# Designing a nanobody against D,D-heptose 1,7-bisphosphate phosphatase

The target is D,D-heptose 1,7-bisphosphate phosphatase from an unclassified Candidatus Omnitrophota organism, and the sequence may cover just one domain.

Target sequence: MKAVFIDRDGVINKDPVGWTQYNYVTEWKDFHFIPGALEALKILKKKGIKVIVASNQGGVNKGYYTREKLNEINNLMLEEIKKRGGEIEEVFYCIHRDEDNCDCRKPKPGMLETAAKKYGIDPKTAYFIGDAEKDVIAGKKIGCKTVLVLSGKTSLKSIENWPEKPDYVFNDLLGAVKRLTSGANFASSACGGQAKSGN

Starting nanobody (VHH): EVQLVESGGGLVQPGGSLRLSCAASGFTLGYLPMSWVRQAPGKGLEWIGRIEGLRFKDYNPSLQSLVTISRDNSKNTLYLQMNSLRAEDTATYYCAREDQYEPDGFDYWGQGTTVTVSS

In silico complex, binder last:
Amino acid sequence: MKAVFIDRDGVINKDPVGWTQYNYVTEWKDFHFIPGALEALKILKKKGIKVIVASNQGGVNKGYYTREKLNEINNLMLEEIKKRGGEIEEVFYCIHRDEDNCDCRKPKPGMLETAAKKYGIDPKTAYFIGDAEKDVIAGKKIGCKTVLVLSGKTSLKSIENWPEKPDYVFNDLLGAVKRLTSGANFASSACGGQAKSGN
Amino acid sequence: EVQLVESGGGLVQPGGSLRLSCAASGFTLGYLPMSWVRQAPGKGLEWIGRIEGLRFKDYNPSLQSLVTISRDNSKNTLYLQMNSLRAEDTATYYCAREDQYEPDGFDYWGQGTTVTVSS
């Protein structure tokens, strides 16, 4: 694994649906890192793994916040990530609504295709980590391995009805990153130091 | 509250087959990484195998020809199919949920189900 594509809302930060005025992060005060997200990004940097963010921000074209406000939120996010030892190679936002009929809005793969071309990423060697069906669809369209996290909008039950299922499911970004970057081998050592019953 | 309950153990003759079940409650089994582990009388824990994600399975090489792990998400249940059973397969069998934050560990275990292979 040399690169990962990551959704923002519901993966890096708390998903805004259901508790913000417009169901978007429209101000920095609405942006809250999910527990463990900063540590996960630090692990990815330490492992030399390139991180690309791909996020739908259609609230901009809906008029709920401006491109300038989105850039402000983005810069504050990147500053805190860097301060905590992580790194994002680039953030791609799609500001379009569904009716704008763009090529970039997930589940269309346009943001991922652009990033893969720009950074010479072979999608078959990369993962897309997201919290929604649109992320899984976008990742599969470019040939990524797909990872769903449960820290955003999706429950495990809802996945059973999806026509395109994720390859992996984890609780959150930290769980996903620790699992996917670890060399864990249960065959020879799993029982030597295993924990007792956790009931 | 998270619980794992194994069932399907019992007495079986050498060469026989047995399917163990692990019913999960308090969480949705789904795609989460899960393992089977066993402990023969007077012995340490022995890892049998694991399932994670959509279709990824890994087995202890010494057991891989004898066992198959599967799950049925509609029943929230994990299975261990065992074939060609031998007396040395007599053990208590546990299902365990893998800890996502401590990659070599388990955060929840079942009570176990006992399999006795005896003529």

Numbering runs sequentially along each chain, without an antibody scheme. The site lies near the target's C-terminus and takes in helical L156 and I159, the K165–D167 loop, the Y168–F170 strand, and the helices and loops beyond. All three binder CDRs reach it, as do framework residues L45, W47 and W109. Every structure and effect here is computed, not measured.

## 1. F56H

In CDR2, F56 rests against target D167 and Y168. Following F56H, the modelled complex is about equally stable, so the starting design remains the running best. Histidine keeps only the Y168 contact, suggesting that touching D167 from here is dispensable.

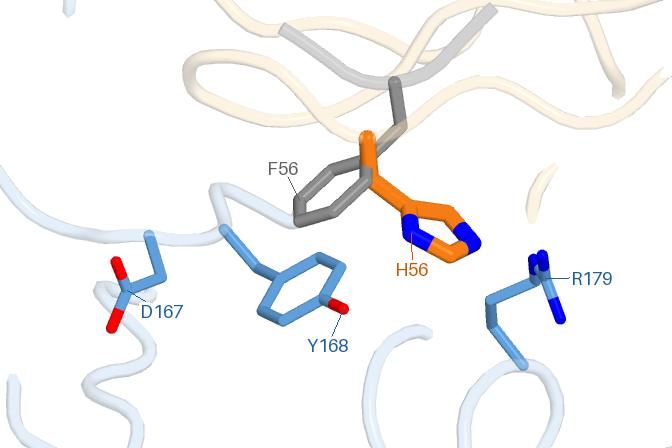
F56H beside target D167, Y168 and R179, with the old side chain gray, the new one orange and target residues blue. Dashes in these pictures mark polar contacts in a single prediction; a bond that most other predictions lack is treated as absent in the text.

## 2. E52R

E52, also in CDR2, lies against target Y168 and forms a salt bridge with R179. Given E52R, predicted binding drops sharply, and the binder cannot be placed reliably. The likely cause is that an attractive charge pair becomes a repulsive one.

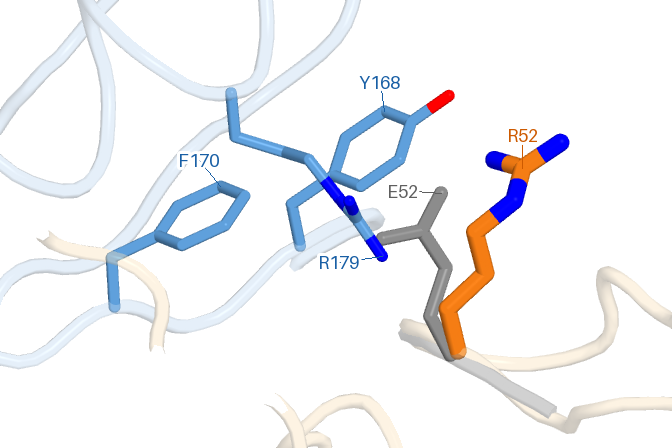
E52R overlaid on the earlier pose, near target Y168, F170 and R179.

## 3. Y31W

Y31 in CDR1 contacts target I159, K165 and V169. In silico, Y31W should not appreciably alter affinity, and it is not kept. Tryptophan retains those partners and adds target E160, so a larger ring seems to fit without helping.

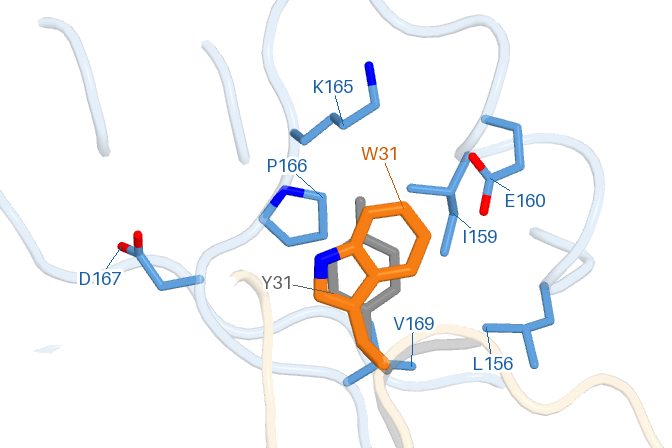
Y31W among target residues including I159, E160, K165 and V169.

## 4. Q100W, P103Y and D107N

In CDR3, Q100 contacts target F170 and hydrogen-bonds to N171, P103 meets target S182, and D107 grazes target G198. Following these substitutions, the complex is predicted to be far less stable, with no dependable pose. The bulky rings may crowd the interface, but their effects cannot be separated.

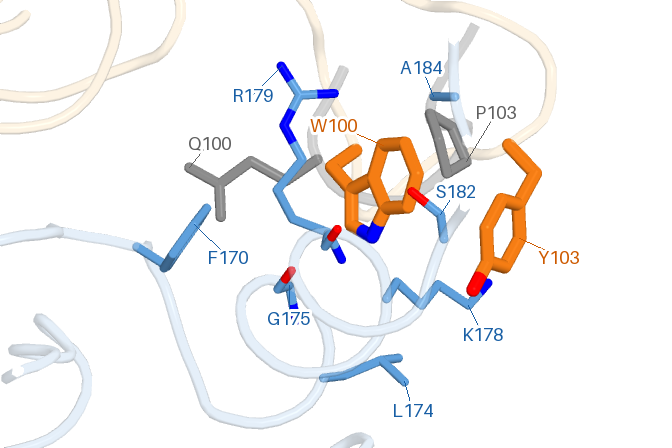
Q100W and P103Y overlaid on the earlier pose, near target F170, K178 and S182.

## 5. F56Y, E98Q and P103V

Binder F56 sits against target D167 and Y168, while CDR3 residues E98 and P103 touch target F186 and S182, respectively. Predicted binding drops steeply for this variant, and no reliable pose emerges. Losing the proline's rigidity or the glutamate's charge could unsettle CDR3, though no substitution is isolated.

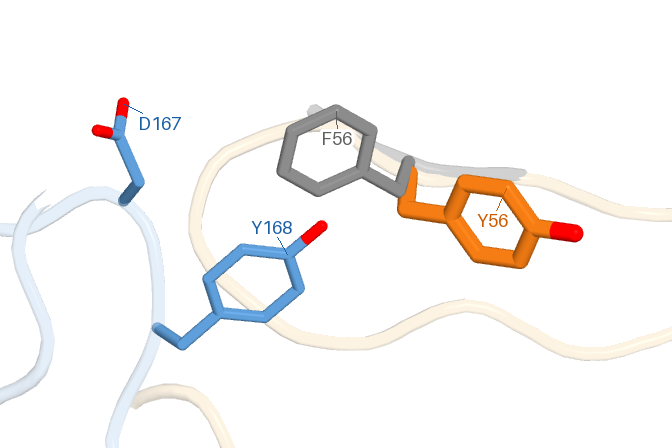
F56Y overlaid on the earlier pose, beside target D167 and Y168.

## 6. R50Y, Y101L and D107Q

R50 in CDR2 touches target F186, close to the like-charged R179. Y101 in CDR3 lies against target D172, L174 and G175, hydrogen-bonding to D172 and, through its backbone, K178. Binder D107 skims target G198.

In silico, this variant should lower affinity greatly. Its placement is uncertain, but losing the tyrosine's interactions may outweigh any relief of charge repulsion.

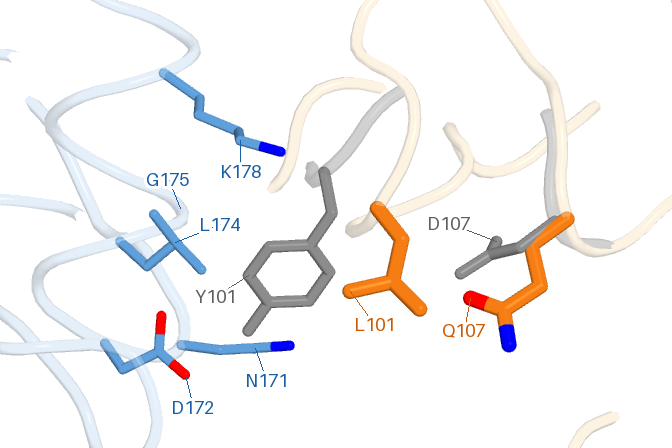
Y101L and D107Q overlaid on the earlier pose, with target D172, L174, G175 and K178.

## 7. T28I

T28 in CDR1 touches L156 on a target helix. Following T28I, the modelled complex is more stable, and this becomes the running best. Isoleucine contacts both L156 and K157, and a nonpolar side chain probably suits the leucine better than threonine's hydroxyl does. Some framework contacts also change.

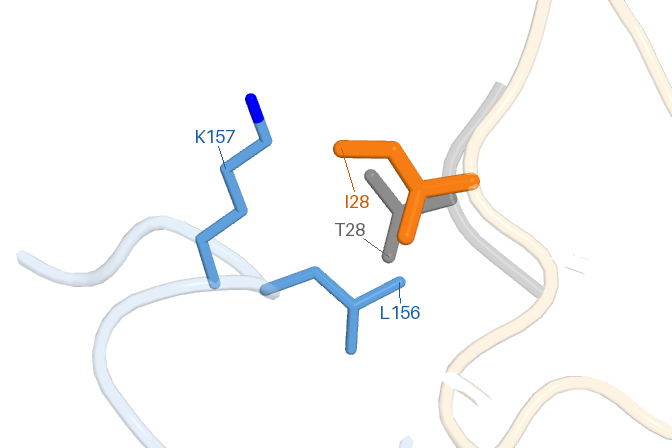
T28I beside target L156 and K157.

## 8. L29W

Neighbouring binder residue L29 has no consistent target contact. Given L29W, predicted binding drops. Tryptophan only brushes target L156, and a salt bridge appears between binder E98 and target R179. These contacts don't explain the loss, although the large ring might distort CDR1.

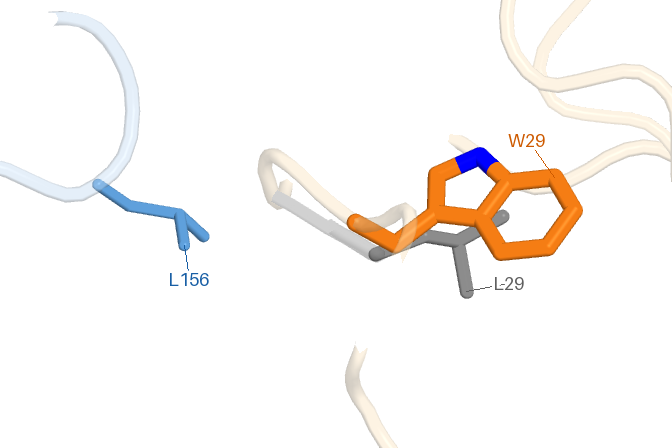
L29W near target L156.

## 9. I28V

Binder I28 contacts target L156 and K157. In silico, I28V should leave affinity about the same, and isoleucine stays. Valine touches only L156, suggesting that nonpolar contact there matters more than reaching K157.

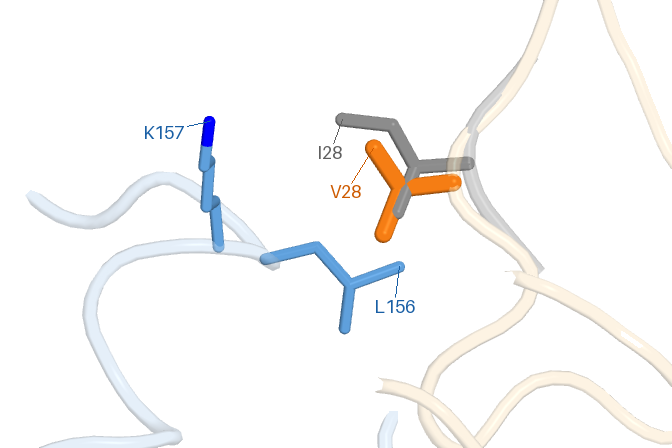
I28V beside target L156 and K157.

## 10. D104G

D104 in CDR3 rests against target A184. Following D104G, the complex is predicted to be more stable, so it joins T28I in the running best. Glycine lightly touches target A184, F186, S189 and A190, and binder W47 regains an earlier contact with A190. Removing a charge from this largely nonpolar patch may help, as may glycine's backbone freedom.

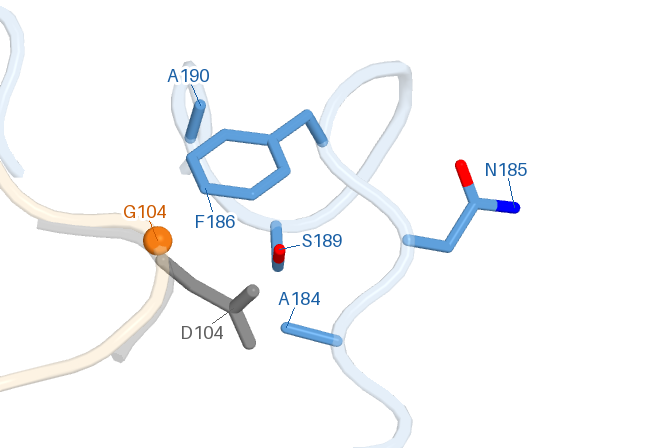
D104G with target A184, N185, F186, S189 and A190.

## 11. L54E

L54 in CDR2 leans on target K165 and makes a backbone-to-backbone hydrogen bond with D167. Given L54E, predicted binding drops. Both interactions survive, so the cost may come from putting a carboxylate near the acidic D167.

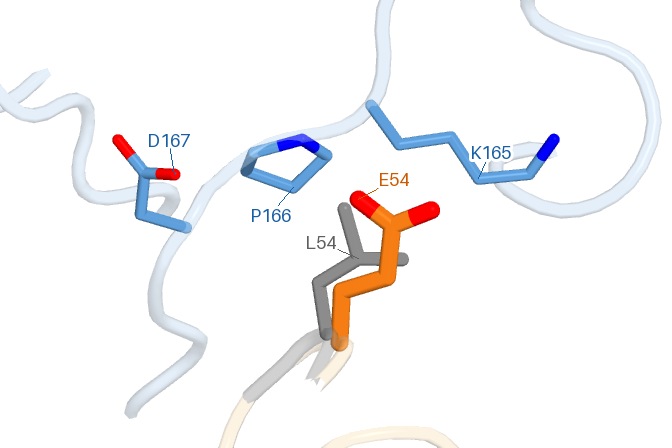
L54E beside target K165, P166 and D167.

## 12. Q100E

Binder Q100 contacts target F170 and N171, hydrogen-bonding to the latter's backbone and side chain. In silico, Q100E should lower affinity. Glutamate keeps the bond to the backbone, loses the other, and sits near target D172, making charge repulsion a plausible cause.

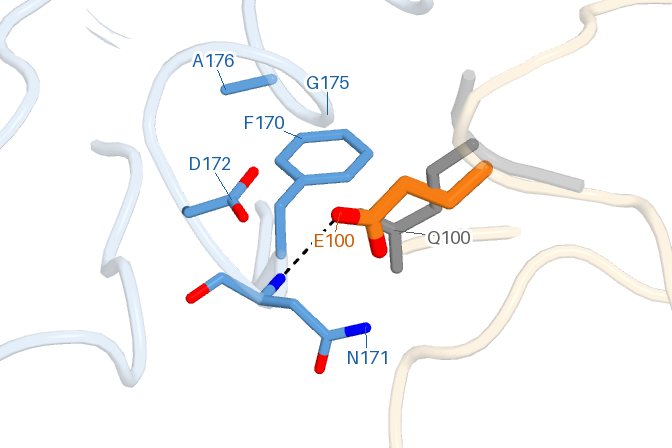
Q100E with target F170, N171, D172 and G175.

## 13. K57T

K57 in CDR2 makes no lasting contact with the target. Following K57T, the modelled complex is about equally stable, and lysine stays. Threonine finds no partner either, as expected for a position outside the interface.

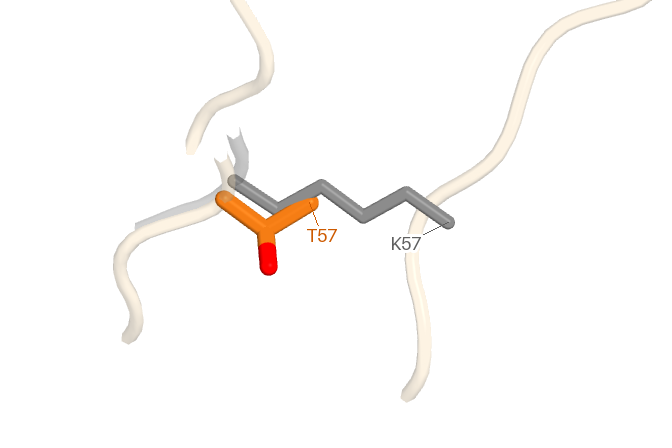
K57T, with no target residue close enough to draw.

## 14. L32A, L54R and F56H

L32 in CDR1 touches target L156, while binder L54 and F56 together cover target K165, D167 and Y168. Given these substitutions, predicted binding drops.

The pose shifts: binder A32 loses contact, H56 only grazes target Y168, and R54 keeps the backbone bond to D167. Binder Y31 gains contacts, while Q100 loses some with target N171. F56H alone is neutral in the starting design, so suspicion falls on the other substitutions or the combination.

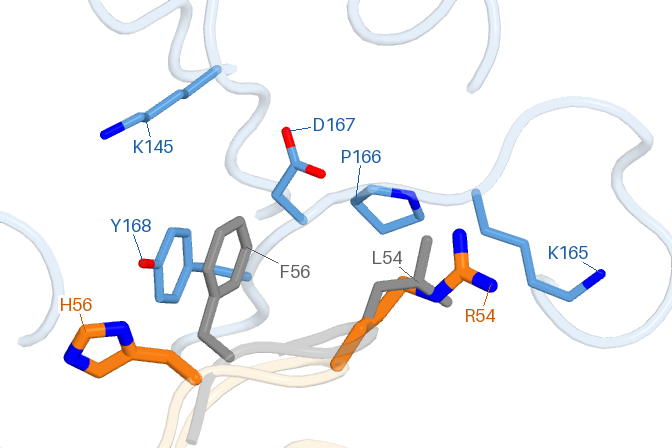
L54R and F56H near target K165, D167 and Y168.

## 15. G30L, L32A and R55D

In CDR1, G30 skims target L156 and L32 rests against it, while R55 in CDR2 has no regular partner. In silico, this variant should raise affinity, and all three substitutions enter the running best.

None of the new residues makes a firm contact. However, binder Y31 now hydrogen-bonds to the target's P166 backbone and touches P166 and Y168, while binder Q100 loses its bond to the N171 side chain. Variant 14 shares both L32A and these changes, so the smaller residue may let Y31 resettle. That variant fares worse, though, so the gain cannot be assigned to L32A alone.

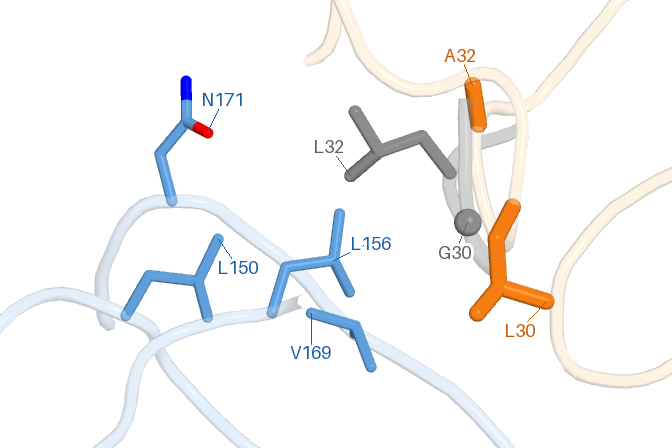
L32A and G30L with target L150, L156, V169 and N171.

## 16. G105A

G105 in CDR3 has no persistent target contact. Following G105A, the predicted complex is about as stable as before, and glycine stays. Alanine makes no contact either, so its methyl group appears merely tolerated.

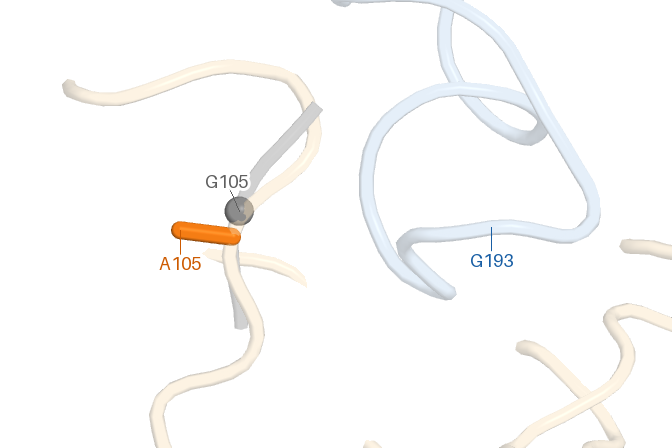
G105A near target G193.

## 17. L54E

In the running best, binder L54 now lies against both target K165 and D167, still with its backbone bond. Given L54E in this background, predicted binding drops sharply. Glutamate loses hold of the target, binder E52 and F56 come away from target Y168, and F56 also leaves D167. Repulsion from D167 again fits, and closer packing there may explain why the penalty exceeds that in variant 11.

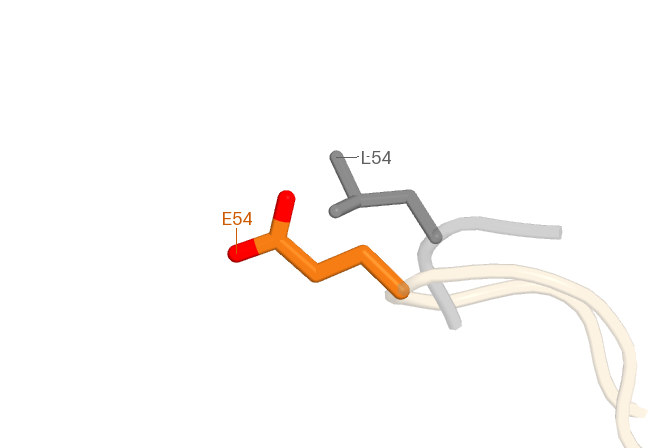
L54E with the old binder overlaid on the new pose and no target residue close enough to draw.

## What this target wants

The best design overall is variant 15, carrying T28I, G30L, L32A, R55D and D104G. It is predicted to bind far better than the start, with a confidently modelled interface.

Final sequence: EVQLVESGGGLVQPGGSLRLSCAASGFILLYAPMSWVRQAPGKGLEWIGRIEGLDFKDYNPSLQSLVTISRDNSKNTLYLQMNSLRAEDTATYYCAREDQYEPGGFDYWGQGTTVTVSS

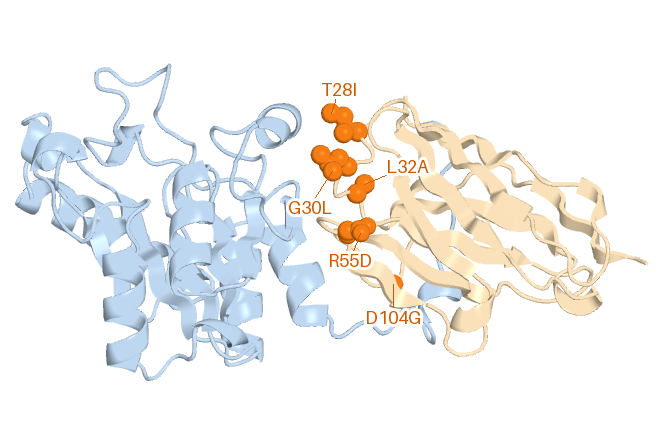
The final complex, with the target pale blue, the binder pale orange and side chains that differ from the start as orange spheres.

In CDR1, the predictions favor isoleucine or valine at 28, against target L156, and an aromatic at 31, along target P166–V169. In CDR2, they favor glutamate at 52 for target R179, leucine at 54 beside target D167, and a ring at 56 against target Y168. G30L, L32A and R55D are supported only as a set.

In CDR3, they favor neutral glutamine at 100 for target N171 and glycine at 104. Binder Y101 and P103 contact the target's D172–S182 stretch and look worth keeping, although they are only varied in combinations. Framework L45 and W47, never varied, supply nonpolar contact with the target's F186–C191 region.

The predictions argue against a positive charge at binder position 52, acids at 54 or 100, and tryptophan at 29. Replacing several CDR3 residues at once also looks risky.